# A minibinder for the phage T5 tail tube terminator

The starting design is a 69-residue minibinder that lays two helices against tail tube terminator protein p142 of Escherichia phage T5. All structures and outcomes here are computed predictions, untested by experiment.

Target sequence: MDHRTSIAQAMVDRISKQMDGSQPDEYFNNLYGNVSRQTYKFEEIREFPYVAVHIGTETGQYLPSGQQWMFLELPILVYDKEKTDIQEQLEKLVADIKTVIDTGGNLEYTVSKPNGSTFPCEATDMIITSVSTDEGLLAPYGLAEINVTVRYQPPRRSLRR

Starting binder: HFGFENPNEEEAREIRRIADELIEMVQNSTGRIEVGGRSYTRLEVAIIVVMLEMILKAYEERKRRRRRQ

The predicted pose of the binder on its target:
């Protein structure tokens, strides 16, 4: 996997690990590993809550040294069902995701080249840029979106001359 | 708003097809999503998908009740 998909997968893995029920003083929810990069058909979501990590818009700038900074948006969609108060449940999930982002540190990941070589990498400067909900329109179901931006520094692409 | 609150079998298949296309767009799009000439956020499209699937769920419940007479 190249940078973008590996970063998104690393975010999936971190959310899954941090929200695994082992830290009940820090998180409201256990996701039971119900996190992926895939947006399932709603009928295929067997358990709620479900979290999907997407790859969004990316911007970047070249640095004089032949390096570059890329700023990658990772939209995080949260799906849940709650008969009593879905909006409160969504706020708990939003709070939990914010805790993952704020306390997890830099996002370590690995890139695989086409030749099978692998390289350890790190995405930094994680920032939550927005949070939106469905505002109760779908009760007893609920959706929220948490947008996170990360920075990574891939080498500039080059081909044989 | 859709007019499919009580779809027949043919309409339910079309709703499923549309929802599947929208799910794929949510998964694969990097920015705003074009649907029917209008621009939507990822969350807005996901909301539409859930609404369509709630209609499909109600259809399947009605279908099960008819079999029991």
């Amino acid at each position: 996997m190249d940078h973008r998909t590996s970063i998104a997968q690393a975010m999936v893995d971190r959310i899954s690990k941090q929200m695994d029920g082992s830290q009940p003083d820090e998180y409201f929810n256990n996701l039971y590993g119900n996190v992926s990069r895939q947006t399932y058909k709603f009928e295929e979501i067997r358990e709620f809550p479900y979290v999907a990590v997407h790859i969004g818009t990316e911007t970047g700038q070249y640095l004089p040294s032949g390096q570059q900074w890329m700023f990658l948006e990772l939209p995080i969609l949260v799906y849940d069902k709650e008969k009593t108060d879905i909006q409160e449940q969504l706020e708990k999930l939003v709070a939990d995701i914010k805790t993952v982002i704020d306390t997890g540190g830099n996002l370590e990941y690995t890139v695989s080249k086409p030749n099978g070589s692998t390289f350890p990498c790190e995405a930094t400067d994680m920032i939550i840029t927005s949070v939106s909900t469905d505002e109760g329109l779908l009760a007893p179901y609920g959706l929220a979106e948490i947008n996170v931006t990360v920075r990574y520094q891939p080498p500039r692409r080059s081909l044989r001359r | 708003h859709f007019g499919f609150e009580n779809p027949n079998e043919e309409e339910a298949r079309e709703i499923r097809r549309i929802a599947d296309e929208l799910i794929e767009m949510v998964q694969n799009s990097t920015g705003r999503i074009e649907v029917g000439g209008r621009s939507y956020t990822r969350l807005e499209v996901a909301i539409i998908v859930v609404m369509l699937e709630m209609i499909l769920k109600a259809y399947e419940e009605r279908k099960r009740r008819r079999r029991r007479q």

The binder's first helix follows the target loop from R37 to K41, and the binder loop after it reaches target G56 and T57. The second helix covers a largely hydrophobic target surface that includes F42, L77, L138, Y141 and L143. All mutations are in the binder.

## Design 1

Q: The mutations are I to L at position 23, T to R at position 30 and M to F at position 54. In the first helix, I23 touches target T39 and K41. Loop residue T30 contacts target G56 and hydrogen-bonds to T57, while M54 in the second helix meets target Y141. Should these mutations go forward?

A: Yes, they are predicted to boost binding greatly, and this design becomes the current lead. L23 adds target Y40, and F54 adds target L138. R30 keeps a backbone hydrogen bond to target T57 and gains I55, though it nears the target's like-charged R4. Fuller hydrophobic packing may explain the gain, but no mutation can take individual credit.

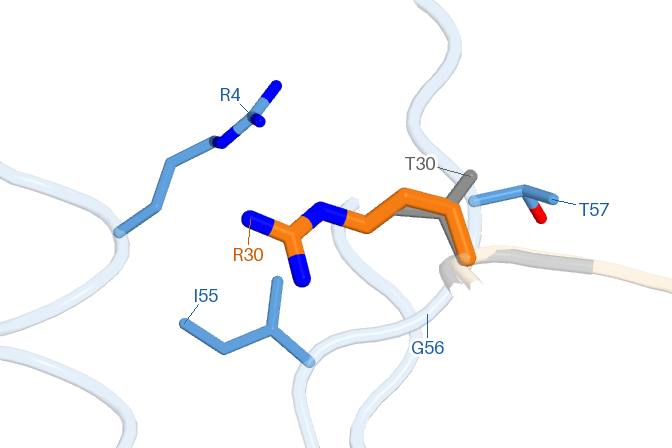
T to R at position 30, with the old side chain gray, the new one orange and target R4, I55, G56 and T57 blue. Each close-up shows one of several predicted models, with close polar atoms joined by dashes; the text counts only contacts that most of the models share.

## Design 2

Q: This design has R to F at position 30, I to H at position 47 and F to I at position 54. R30 lies along target I55 to T57, second-helix I47 touches target D134 and L138, and F54 meets target L138 and Y141. Would this set be expected to mature affinity?

A: No, predicted affinity erodes sharply, and the current lead stays. No reliable bound arrangement emerges, so contacts cannot explain the loss. A polar histidine and a smaller isoleucine may cover target L138 poorly.

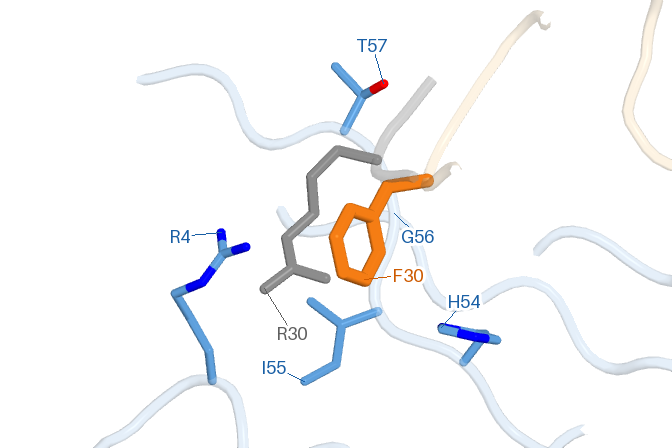
R to F at position 30, with target R4, H54, I55, G56 and T57.

## Design 3

Q: Consider Q to T at position 27, G to Y at position 31 and V to M at position 50. First-helix Q27 hydrogen-bonds to target R37, Q38 and T39, loop residue G31 grazes target T57, and second-helix V50 rests on target F42 and L138. Is predicted binding worse than the current lead's?

A: Yes, far worse, and the set is dropped. The binder cannot be placed with confidence. Larger side chains at positions 31 and 50 might crowd the interface.

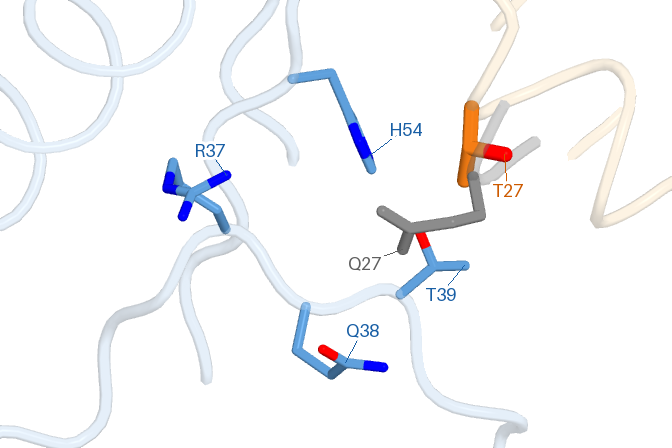
Q to T at position 27, with target R37, Q38, T39 and H54.

## Design 4

Q: Here the mutations are L to W at position 23, Q to N at position 27 and E to Y at position 53. L23 and Q27 hold the target's R37 to K41 loop, and second-helix E53 hydrogen-bonds to the backbone of target F42 and E43. What verdict describes the predicted effect on binding?

A: Decline. The current lead stands. W23 gains hydrogen bonds and reaches target F42 and Y79, but N27 holds only target T39, and Y53 loses the backbone hydrogen bonds. Binder R30 also loses its bond to target T57. These losses may outweigh the tryptophan's extra contacts.

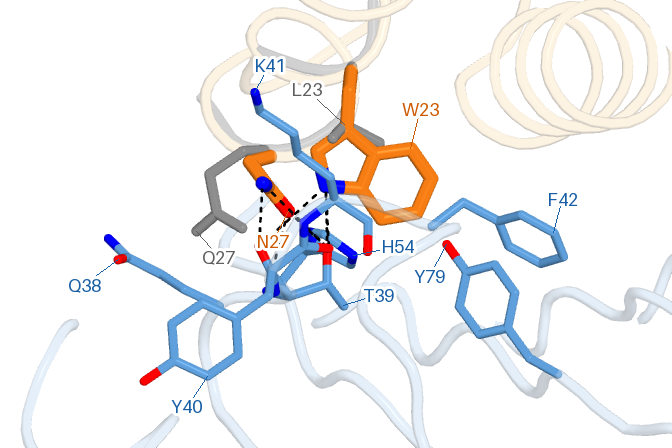
L to W at position 23 and Q to N at position 27, with target Q38 to F42, H54 and Y79.

## Design 5

Q: Take R to V at position 30, G to T at position 31 and R to T at position 42. R30 and G31 sit by target T57, while second-helix R42 lies against target H54, P75 and L77. What is the predicted consequence for binding?

A: Greatly reduced binding, so none is kept. There is no dependable structure to interpret. One possibility is that the binder loop accommodates adjacent beta-branched residues poorly, especially in place of flexible glycine.

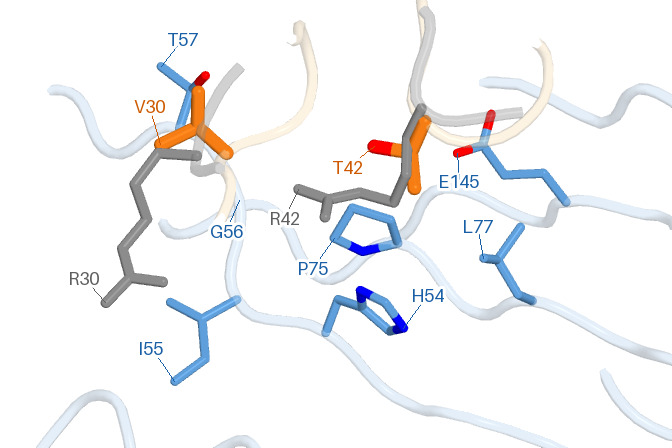
R to V at position 30 and R to T at position 42, with target H54 to T57, P75, L77 and E145.

## Design 6

Q: The sole mutation is R to H at position 42, where arginine touches target H54, P75 and L77. Should it be carried into further designs?

A: Yes, it is predicted to strengthen binding and joins the current lead. H42 touches target H54 and P75 and forms a hydrogen bond to H54. The backbone of binder L43 gains one to target E145, although binder R30 loses its own to target T57. A compact side chain may fit here better than long, charged arginine.

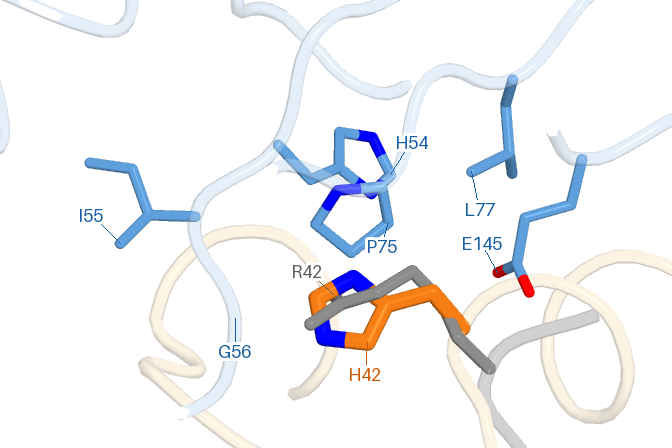
R to H at position 42, with target H54, I55, G56, P75, L77 and E145.

## Design 7

Q: This design has S to W at position 29, a loop site that only brushes target I55. Would it count as affinity-maturing in the predictions?

A: No, modelled affinity falls, and serine stays. W29 makes hardly more contact. Binder V26 and R30 gain backbone hydrogen bonds, while H42 loses its bond to target H54. The bulky ring may shift its neighbours without adding useful packing.

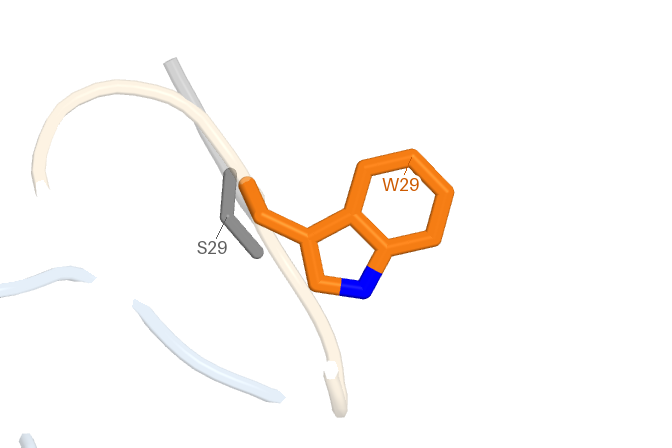
S to W at position 29, with no target residue near enough to draw.

## Design 8

Q: The mutations are V to H at position 26, S to R at position 29 and E to I at position 53. First-helix V26 touches target T39, S29 skims target I55, and E53 bonds to the backbone of target F42 and E43. Is this variant expected to bind worse than the current lead?

A: Yes, much worse, and it is set aside. Its placement on the target is uncertain. Isoleucine cannot make glutamate's side-chain hydrogen bonds, but either other mutation could also be responsible.

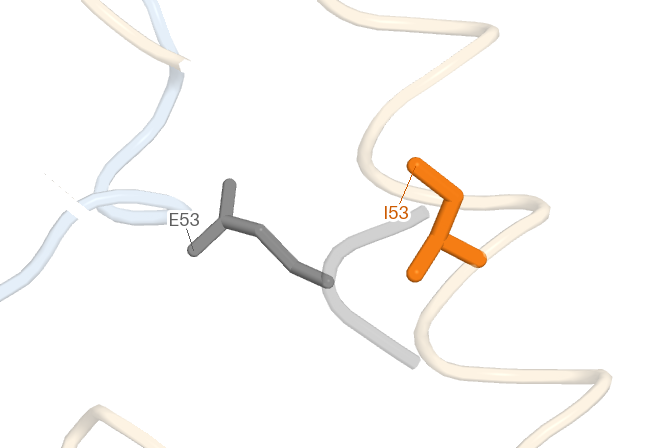
E to I at position 53, with the old binder laid onto the new pose and no target residue near enough to draw.

## Design 9

Q: Consider L to I at position 23, H to R at position 42 and F to M at position 54, all starting residues. L23 touches target T39 and Y40, H42 bonds to target H54, and F54 covers target L138 and Y141. What happens to predicted binding?

A: Decline, and a steep one, leaving the current lead in place. No trustworthy complex emerges. This variant differs from the start only by R30, which suggests that arginine alone does not account for the gain in design 1.

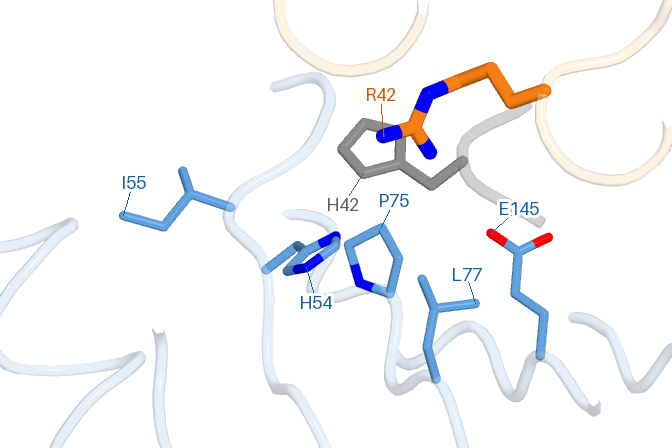
H to R at position 42, with target H54, I55, P75, L77 and E145.

## Design 10

Q: Take G to N at position 3, A to L at position 46 and V to A at position 50. Loop residue G3 has no stable target contact. In the second helix, A46 scarcely reaches target L77, Y79 and L143, and V50 touches target F42 and L138. How would you summarise the predicted effect?

A: Enhanced binding, and all three enter the current lead. L46 rests against target T39 and L77, A50 keeps valine's partners, and N3 remains unengaged. Binder L43 gains target L77, and binder V49 gains target K41. Leucine may fill a gap while alanine, one turn along, lets the helix settle, though their effects are not separated.

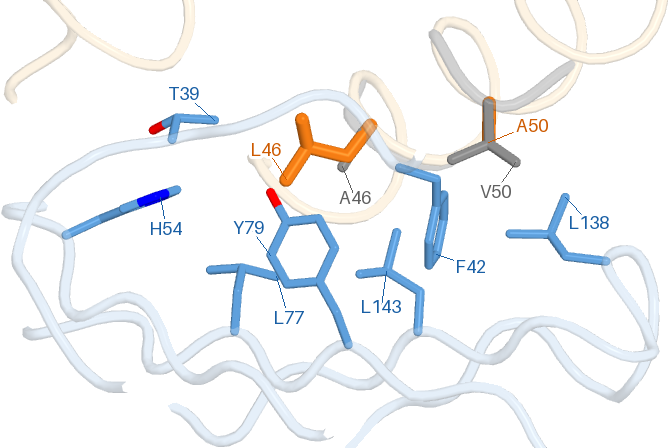
A to L at position 46 and V to A at position 50, with target T39, F42, H54, L77, Y79, L138 and L143.

## Design 11

Q: This design has I to M at position 18, S to A at position 29 and R to V at position 38. First-helix I18 and strand residue R38 lack lasting target contacts, and S29 grazes target I55. Should these mutations go forward?

A: They are optional, as predicted binding is about the same, and the current lead is retained. M18 and V38 remain unengaged, and A29 still only grazes target I55, which probably explains the indifference.

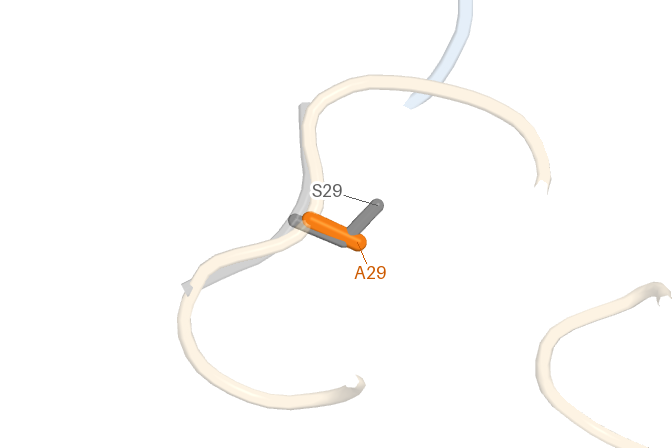
S to A at position 29, with no target residue near enough to draw.

## Design 12

Q: The mutations are D to N at position 20, H to P at position 42 and E to K at position 60. First-helix D20 forms a salt bridge with target K41, H42 bonds to target H54, and second-helix E60 has no regular target partner. Are they predicted to mature affinity?

A: No, computed affinity stays roughly flat, and they are not adopted. N20 hydrogen-bonds to target K41, P42 loses target H54, and K60 forms a salt bridge with target E43. Gains may offset losses, or the histidine's hydrogen bond may matter less than removing arginine does.

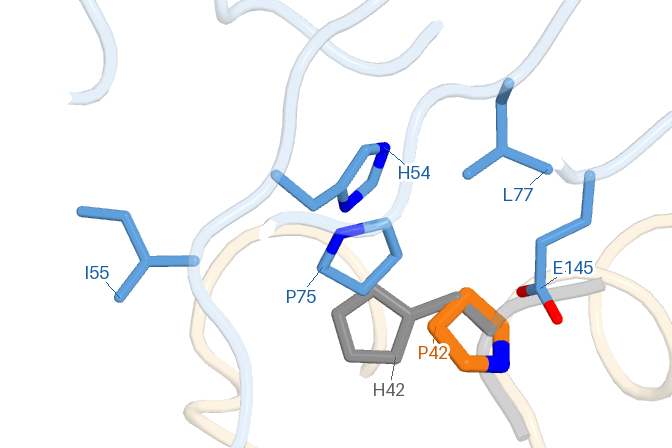
H to P at position 42, with target H54, I55, P75, L77 and E145.

## Design 13

Q: Consider E to Q at position 14, a first-helix site without persistent target contact. Is predicted binding worse than the current lead's?

A: No, they are comparable, and glutamate stays. Q14 does not engage the target either, so this charge probably matters little to the interface.

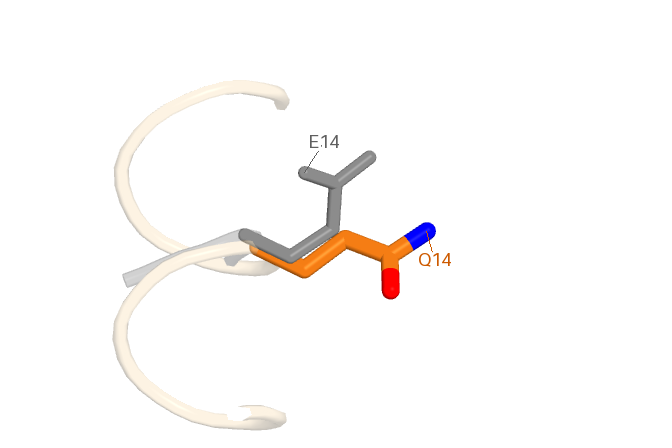
E to Q at position 14, with no target residue near enough to draw.

## Design 14

Q: Take Q to Y at position 27, where glutamine touches and hydrogen-bonds to target Q38 and T39. What is the predicted change in binding?

A: Negligible. The current lead keeps glutamine. Y27 lies against the same residues without the hydrogen bonds, suggesting that those bonds are dispensable or that aromatic packing compensates.

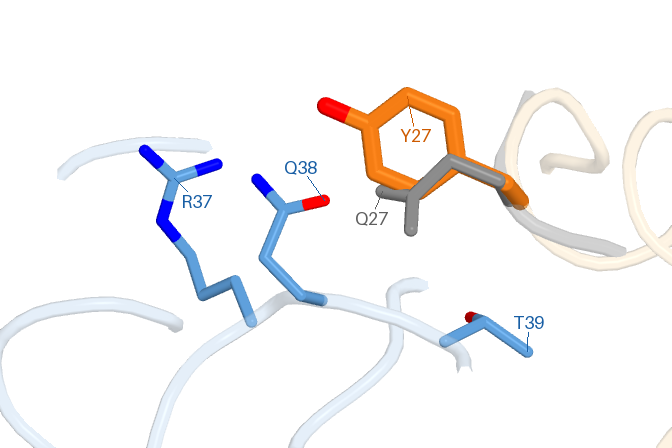
Q to Y at position 27, with target R37, Q38 and T39.

## Design 15

Q: This design has V to T at position 26, Q to Y at position 27 and S to Y at position 29. V26 touches target T39, Q27 bonds to target Q38 and T39, and S29 brushes target I55. What is the predicted consequence for binding?

A: Strongly reduced binding, and the set is dropped. T26 and Y29 lack stable target contacts, Y27 keeps only target T39, and binder L23 loses target T39 and Y40. Since Y27 alone is tolerated, the loss probably involves polar T26 or bulky Y29, perhaps in combination with it.

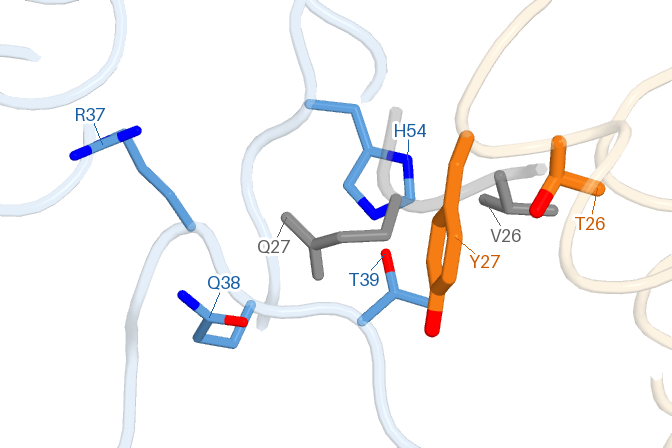
Q to Y at position 27 and V to T at position 26, with target R37, Q38, T39 and H54.

## What this target wants

The best overall is design 10, predicted to bind far better than the start. It carries N3, L23, R30, H42, L46, A50 and F54.

Final binder: HFNFENPNEEEAREIRRIADELLEMVQNSRGRIEVGGRSYTHLEVLIIVAMLEFILKAYEERKRRRRRQ

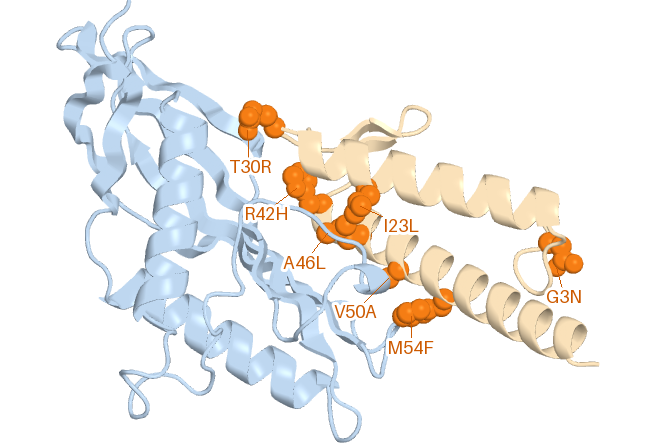
The final complex, with the target pale blue, the binder pale orange and side chains that differ from the start as orange spheres.

The predictions favor a hydrophobic face on the binder's second helix: leucines at 43 and 46 by target L77, isoleucine at 47 and small alanine at 50 by target L138, and phenylalanine at 54 against target L138 and Y141. On the first helix, they favor aliphatic L23 and V26 against the target loop around T39. Most of these preferences rest on grouped mutations, and position 43 on contacts alone.

Among the binder's polar residues, the predictions favor histidine over arginine at 42, beside target H54, and appear to favor keeping E53 for the backbone of target F42 and E43. Binder D20 pairs with target K41 but may be replaceable, and position 27 accepts glutamine or tyrosine.

The predictions argue against bulk at binder position 29, where every design with a large residue fares worse. More tentatively, they discourage polar replacements for binder V26 or I47 and larger residues in place of G31.